# A nanobody against a DNA polymerase beta domain protein

The starting design is a 123-residue nanobody that sets all three CDR loops against the helices, strands and loops of its target, a DNA polymerase beta domain protein region from Geminocystaceae. All structures and binding effects here are computed, not measured.

Target: MSNELYYVQKGMKINYHQNRNINPIIQERLGVSWENIVSFCQHFKIKELALFGSILRDDFSVNSDVDFLITLSSDTNLNWTYFQLMEEELRNMINREIDIIFKENLEKSANWIRKKEILSTAEVIYES

Starting design: QVQLQESGGGLVQPGGSLRLSCAASGFTSSDRYDSWVRQAPGEGREWVSDIYLVSGITFYADSVKGRFTIARDNVKNTLYLLMDSLKSDDTAVYYCARKRYGVPNNFEAYTHWGQGTQVTVSS

This is the structural model for those sequences.
Amino acid sequence: MSNELYYVQKGMKINYHQNRNINPIIQERLGVSWENIVSFCQHFKIKELALFGSILRDDFSVNSDVDFLITLSSDTNLNWTYFQLMEEELRNMINREIDIIFKENLEKSANWIRKKEILSTAEVIYES
Amino acid sequence: QVQLQESGGGLVQPGGSLRLSCAASGFTSSDRYDSWVRQAPGEGREWVSDIYLVSGITFYADSVKGRFTIARDNVKNTLYLLMDSLKSDDTAVYYCARKRYGVPNNFEAYTHWGQGTQVTVSS
């Protein structure tokens, strides 16, 4: 009921099944429209984009980095050109220093404490 | 101050193997990549390989992919380049370096450089 009332009136339906329930504080900290997040994720064939680290906590500040946990689609070839472009575009969009961890690589990590902490606290903001 | 010091260079036959090391001290937290860059006689610098420090993801130039392996020992704060199947084209001074952003061939963006170690591949 609720979704259709707000956006059927505009004749647009494609944006409702996507992750529109981002915490408003987190959305403000990112400083980026939902449409820009979706466009970025579609461009880089991101299956899941999640946040972790200080952006989710009270110690987040104007000088804080933003930490991303990214799941790529299974057909994506991660090479240096792809990563360089993703890092540059994400940094420019967020206008902050960023750190990127790919979920597949994290899951293979021997550092189980770090792995468990990140995976248990990460907040998904986009799913394809 | 950040100091980078390479070792392990030398003379090796074509098809041989060599391991370079780069010991680092005095790091800042703003660098995000460890890199190997090489410079052949009379030529400009050529990016060889990166390791992204946060996640350990590695990248290689096409000219070395499948033959070279970049690795890092976080306990010793030491970067390695394992070179297999060496060719005469690999003859160069090899530098370890650090940078903040993943821009392989923009050498102005590299924040710190080692002094270099010579690798010579000849029969």
């Amino acid at each position: 009921m609720s979704n259709e009332l707000y956006y059927v009136q505009k004749g647009m339906k494609i944006n409702y099944h996507q992750n529109r329930n981002i915490n408003p504080i987190i959305q403000e900290r990112l400083g980026v429209s939902w449409e820009n997040i979706v466009s970025f994720c579609q461009h880089f064939k991101i299956k899941e984009l999640a946040l972790f680290g200080s952006i989710l906590r009270d110690d987040f500040s104007v000088n804080s980095d933003v930490d991303f946990l990214i799941t790529l689609s299974s057909d994506t070839n991660l090479n240096w050109t792809y990563f360089q472009l993703m890092e540059e575009e994400l940094r420019n969009m967020i206008n902050r220093e960023i750190d990127i961890i790919f979920k597949e690589n994290l899951e293979k990590s021997a550092n189980w404490i770090r792995k468990k902490e990140i995976l248990s606290t990460a907040e998904v903001i986009y799913e394809s | 101050q950040v100091q980078l010091q390479e070792s392990g260079g030398g003379l090796v036959q074509p098809g041989g193997s060599l391991r370079l090391s780069c010991a680092a001290s005095g790091f800042t937290s703003s660098d995000r990549y460890d890199s190997w860059v090489r410079q052949a006689p009379g030529e400009g610098r050529e990016w060889v390989s990166d390791i992204y420090l946060v996640s350990g993801i590695t990248f290689y130039a096409d000219s070395v992919k499948g033959r070279f392996t970049i690795a890092r020992d976080n306990v010793k704060n030491t970067l390695y380049l394992l070179m297999d199947s060496l060719k005469s084209d690999d003859t160069a001074v090899y530098y370890c370096a650090r940078k903040r952003y993943g821009v392989p061939n923009n050498f102005e963006a590299y924040t710190h450089w080692g002094q270099g170690t010579q690798v010579t591949v000849s029969s």

Numbering is sequential along each chain, with no antibody scheme. In CDR1, R32 forms salt bridges with target D65 and D99 and hydrogen-bonds to the target I98 backbone, while Y33 meets target F83 and E87. CDR2 covers the target strand running from D99 to F102 and reaches target W80 and F83. Framework W47 and CDR3 P104 also lean on target W80, and other CDR3 residues engage target E87, R91 and E97.

Each round applies its swaps to the parent, the best design so far.

## Round 1: Y52F/Y101Q

Y52F/Y101Q gives a large predicted loss. In the parent, Y52 rests against target F83 and I100 and hydrogen-bonds to the latter's backbone, while Y101 lies along target R91 and bonds to target E97. The variant has no reliable pose. The missing hydroxyl at 52, the missing ring at 101, or both could be responsible.

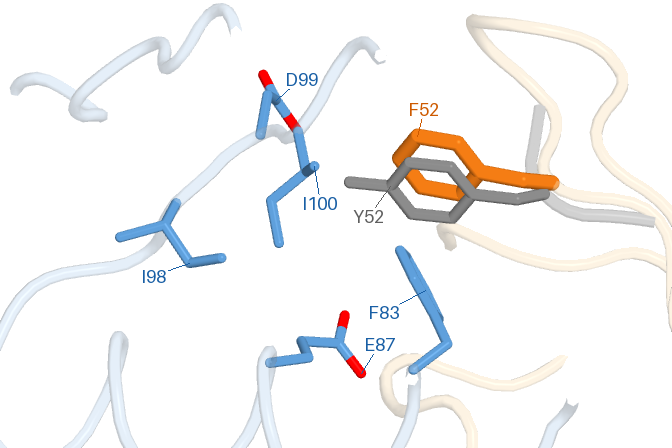
Y52F laid onto the parent's pose near target F83 and I100, with the old side chain gray, the new one orange and target residues blue. Dashes in these pictures mark polar contacts in a single prediction; the text follows the consensus of the predictions, so the two can differ.

## Round 2: R100G

R100G is predicted to diminish binding. It removes a CDR3 salt bridge to target E97, and the variant cannot be placed with confidence. Glycine also frees the backbone, so a looser loop is as plausible a cause as the lost charge.

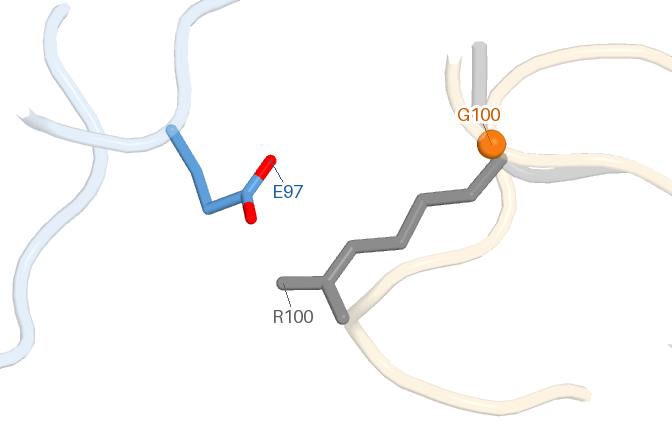
R100G beside target E97.

## Round 3: Y52M

Y52M is strongly disfavored by the calculation, and its pose is uncertain. Methionine is hydrophobic, but offers neither a flat ring for target F83 and I100 nor a hydroxyl for the strand's backbone. This CDR2 site probably relies on one or both features.

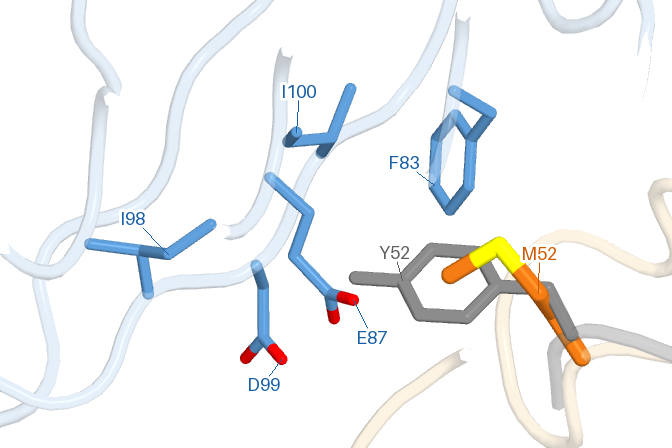
Y52M laid onto the parent's pose near target F83, D99 and I100.

## Round 4: R100P

With R100P, predicted affinity is essentially unchanged, and the parent stays. Proline gives up the salt bridge to target E97 and only grazes target E87. The bridge therefore looks dispensable, and since proline restrains the backbone, flexibility becomes the likelier explanation for round 2.

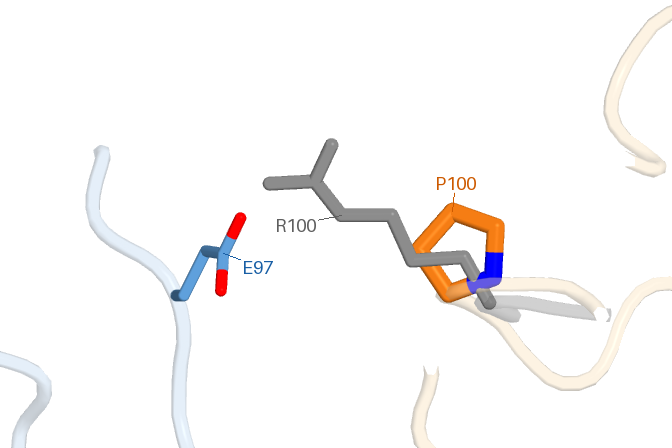
R100P beside target E97.

## Round 5: V54S

V54S is predicted to impair binding. The parent's valine, in CDR2, sits against target D99 and I101, whereas the serine variant finds no dependable pose. A small polar group may be a poor substitute for nonpolar cover over this strand.

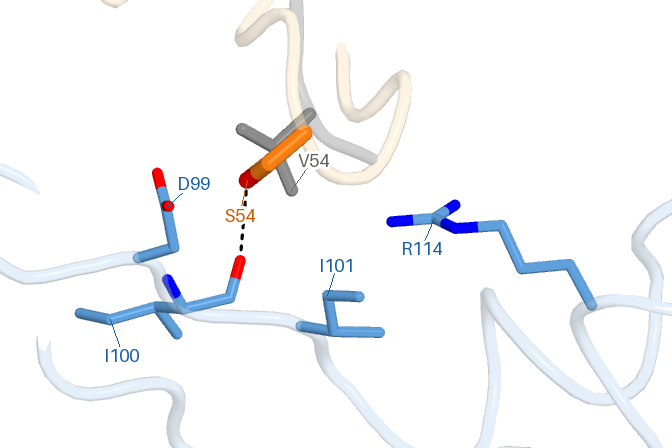
V54S among target D99, I100, I101 and R114.

## Round 6: Y101W/G102H

Predicted affinity decreases sharply with Y101W/G102H. In the parent, Y101 engages target R91 and E97, and the G102 backbone hydrogen-bonds to target E87. Enlarging two neighbors so close to the target could crowd CDR3, but the pose is uncertain and neither swap can be singled out.

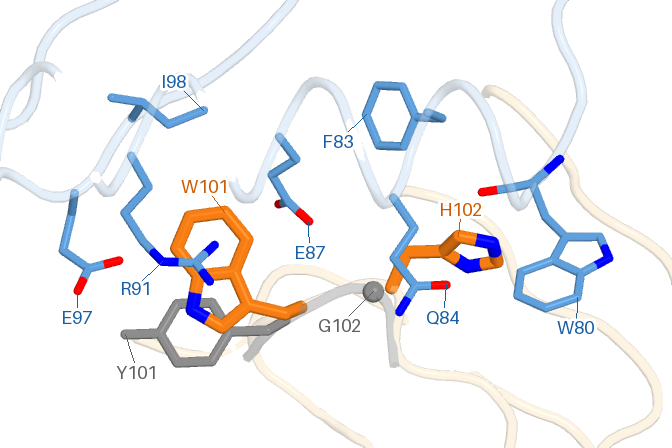
Y101W/G102H laid onto the parent's pose near target Q84, E87, R91 and E97.

## Round 7: F59I

F59I brings a large predicted loss. The parent's ring, in CDR2, spans target N79, W80 and F83, and the variant lacks a trustworthy pose. Isoleucine is also nonpolar, which suggests that the two target aromatics need a broad, flat partner.

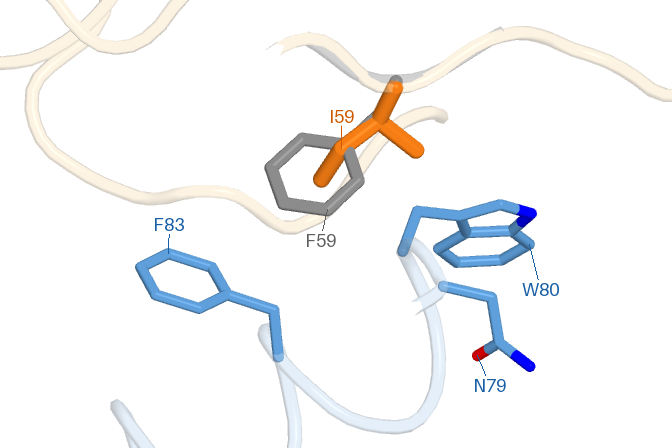
F59I laid onto the parent's pose near target N79, W80 and F83.

## Round 8: Y101H

Y101H is predicted to improve binding, and the variant becomes the parent. Histidine keeps tyrosine's packing against target R91 and its hydrogen bond to target E97, and adds a hydrogen bond to that arginine. Its compact ring can both donate and accept, which probably suits these oppositely charged neighbors. The gain comes even though binder Y33 loses contact with target E87.

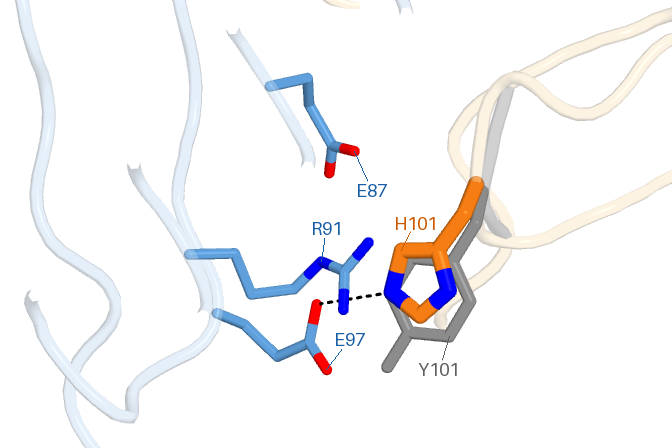
Y101H among target E87, R91 and E97.

## Round 9: F59D

The calculation heavily disfavors F59D. Aspartate replaces the ring that lies against target N79, W80 and F83, and no convincing pose emerges. Burying a carboxylate among aromatics would cost it its water, probably adding to the penalty for losing the ring.

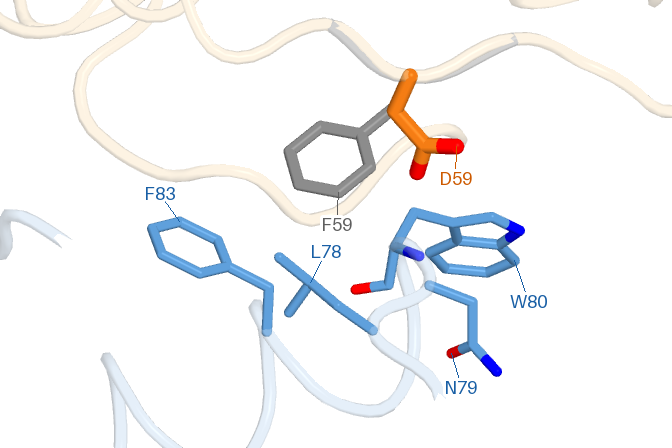
F59D laid onto the parent's pose near target L78, N79, W80 and F83.

## Round 10: R32K/I57L

R32K/I57L yields a predicted gain, and both swaps carry forward. Lysine keeps the salt bridges to target D65 and D99 and the bond to the target I98 backbone, but drops a bridge that arginine makes to target E97 in this parent. Leucine retains contact with target L78 and F102 and also reaches target F83. Fuller hydrophobic packing is a plausible cause, though neither swap is tested alone.

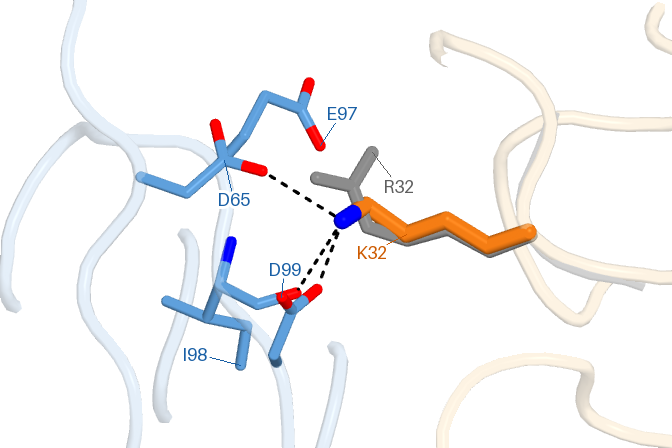
R32K among target D65, E97, I98 and D99.

## Round 11: H101W

Predicted affinity decreases with H101W. Tryptophan still lies against target R91 but loses histidine's packing and hydrogen bond with target E97. Binder K32 also loses its bond to the target I98 backbone. Well-placed polar atoms seem to matter more here than ring area.

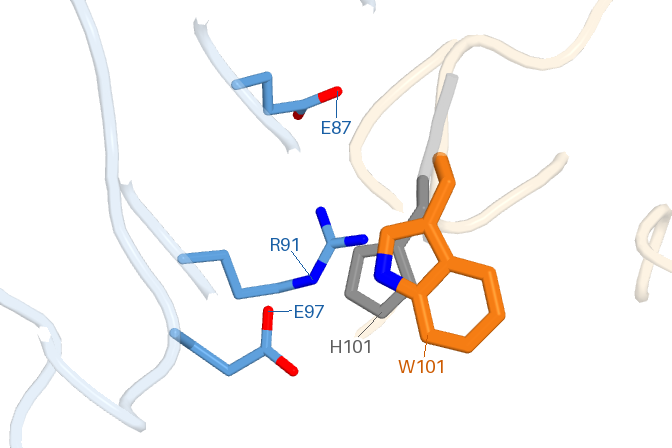
H101W among target E87, R91 and E97.

## Round 12: S30R

S30R makes no appreciable difference to predicted binding and is not kept. The CDR1 serine has no consistent target contact, while arginine forms a salt bridge with target D65. That aspartate already pairs with binder K32, so a second partner may add little.

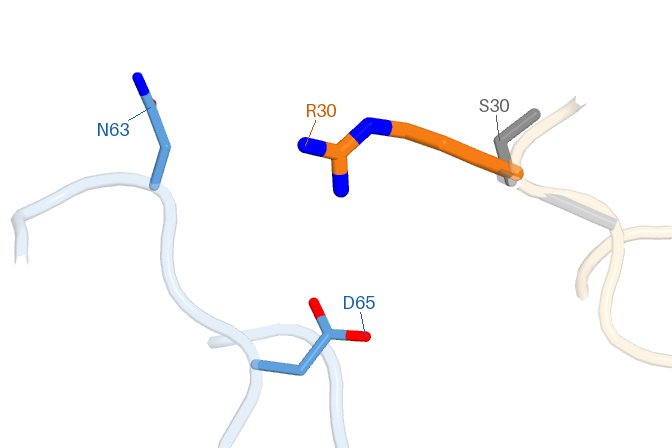
S30R near target N63 and D65.

## Round 13: G102A

G102A is predicted to boost binding and joins the parent. Glycine by now only brushes target W80 and Q84. Alanine nestles against target F83, Q84 and E87, and its backbone hydrogen-bonds to the last two. One methyl group probably fills a small gap against the helix while steadying CDR3.

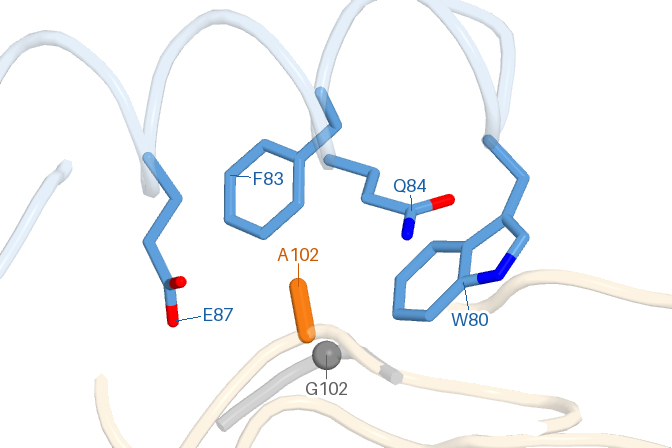
G102A against target W80, F83, Q84 and E87.

## Round 14: Y33F

Y33F results in a predicted loss. The ring still meets target F83, but the hydrogen bond to target E87, present again in this parent, disappears. Binder K32 loses its bond to the target I98 backbone, and binder R100 its bridge to target E97. The hydroxyl may help seat the loops, although round 8 suggests that its bond is not essential in itself.

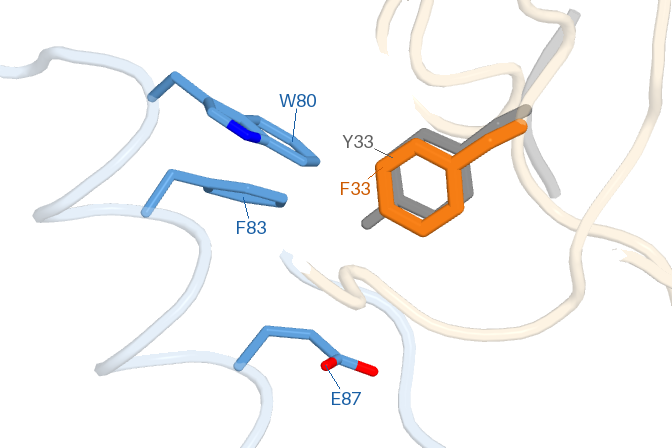
Y33F near target W80, F83 and E87.

## Round 15: D50V

Predicted affinity increases with D50V, which is retained. The CDR2 aspartate makes no lasting target contact, whereas valine rests against target W80. Binder F59 gains contact with target L78, and the binder V103 backbone bonds to target Q84. Binder V54, R100 and P104 lose packing against target I101, E97 and W80, respectively. Replacing a charge with a nonpolar group beside the tryptophan plausibly outweighs these losses.

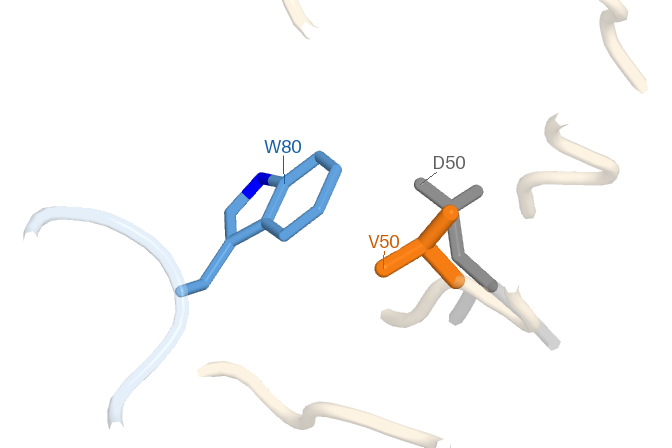
D50V beside target W80.

## Round 16: V54A/V103T

V54A/V103T is about neutral in the calculation, so the parent stands. Alanine still touches target D99 and adds a backbone hydrogen bond to target R114, while threonine preserves the backbone bond to target Q84. Binder Y52 also gains a bond to target D99. The contacts do not explain why these additions bring no benefit.

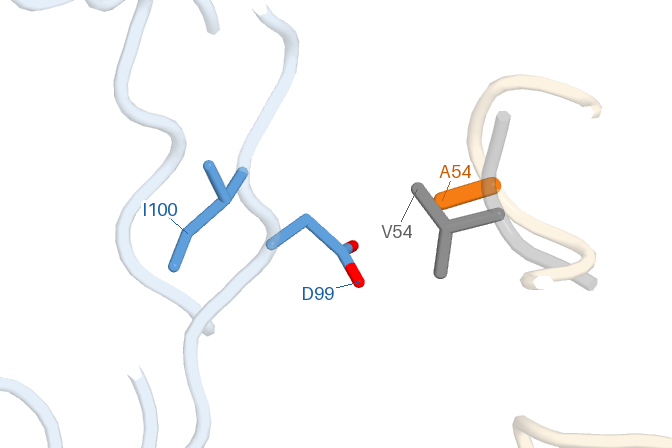
V54A near target D99 and I100.

## The best design

The round 15 variant ranks highest. It carries R32K/D50V/I57L/Y101H/G102A, shows a large predicted gain over the start, and has a confidently modelled interface.

Final design: QVQLQESGGGLVQPGGSLRLSCAASGFTSSDKYDSWVRQAPGEGREWVSVIYLVSGLTFYADSVKGRFTIARDNVKNTLYLLMDSLKSDDTAVYYCARKRHAVPNNFEAYTHWGQGTQVTVSS

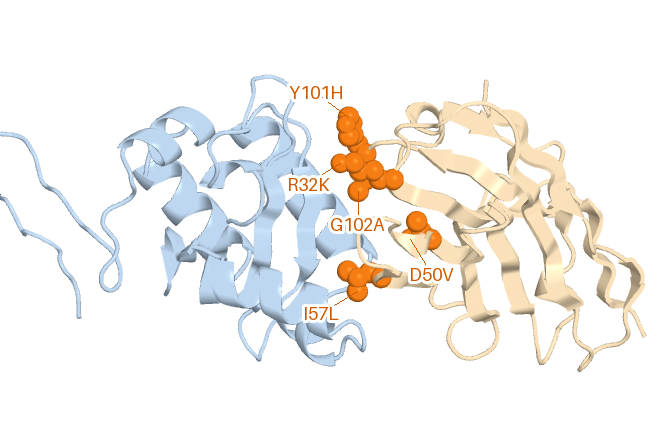
The final complex, with the target pale blue, the binder pale orange and side chains that differ from the start as orange spheres.

## What this target wants from a binder

The predictions favor a close nonpolar fit around target W80 and F83. On the binder, that means an aromatic F59, a nonpolar V50 and a small A102, alongside W47 and a tyrosine at 33. Along the target strand, they favor binder Y52, which combines packing with a bond to the backbone, and a small nonpolar residue at 54. Binder K32 and L57 are favored as a pair, the first bridging target D65 and D99 and the second covering target F102. At binder position 101, histidine suits target R91 and E97 best among the residues tried.

The calculation disfavors giving up the ring at binder positions 52 or 59, as well as phenylalanine at 33, serine at 54, glycine at 100 and tryptophan at 101. Salt bridges from positions 30 and 100 are predicted to add little.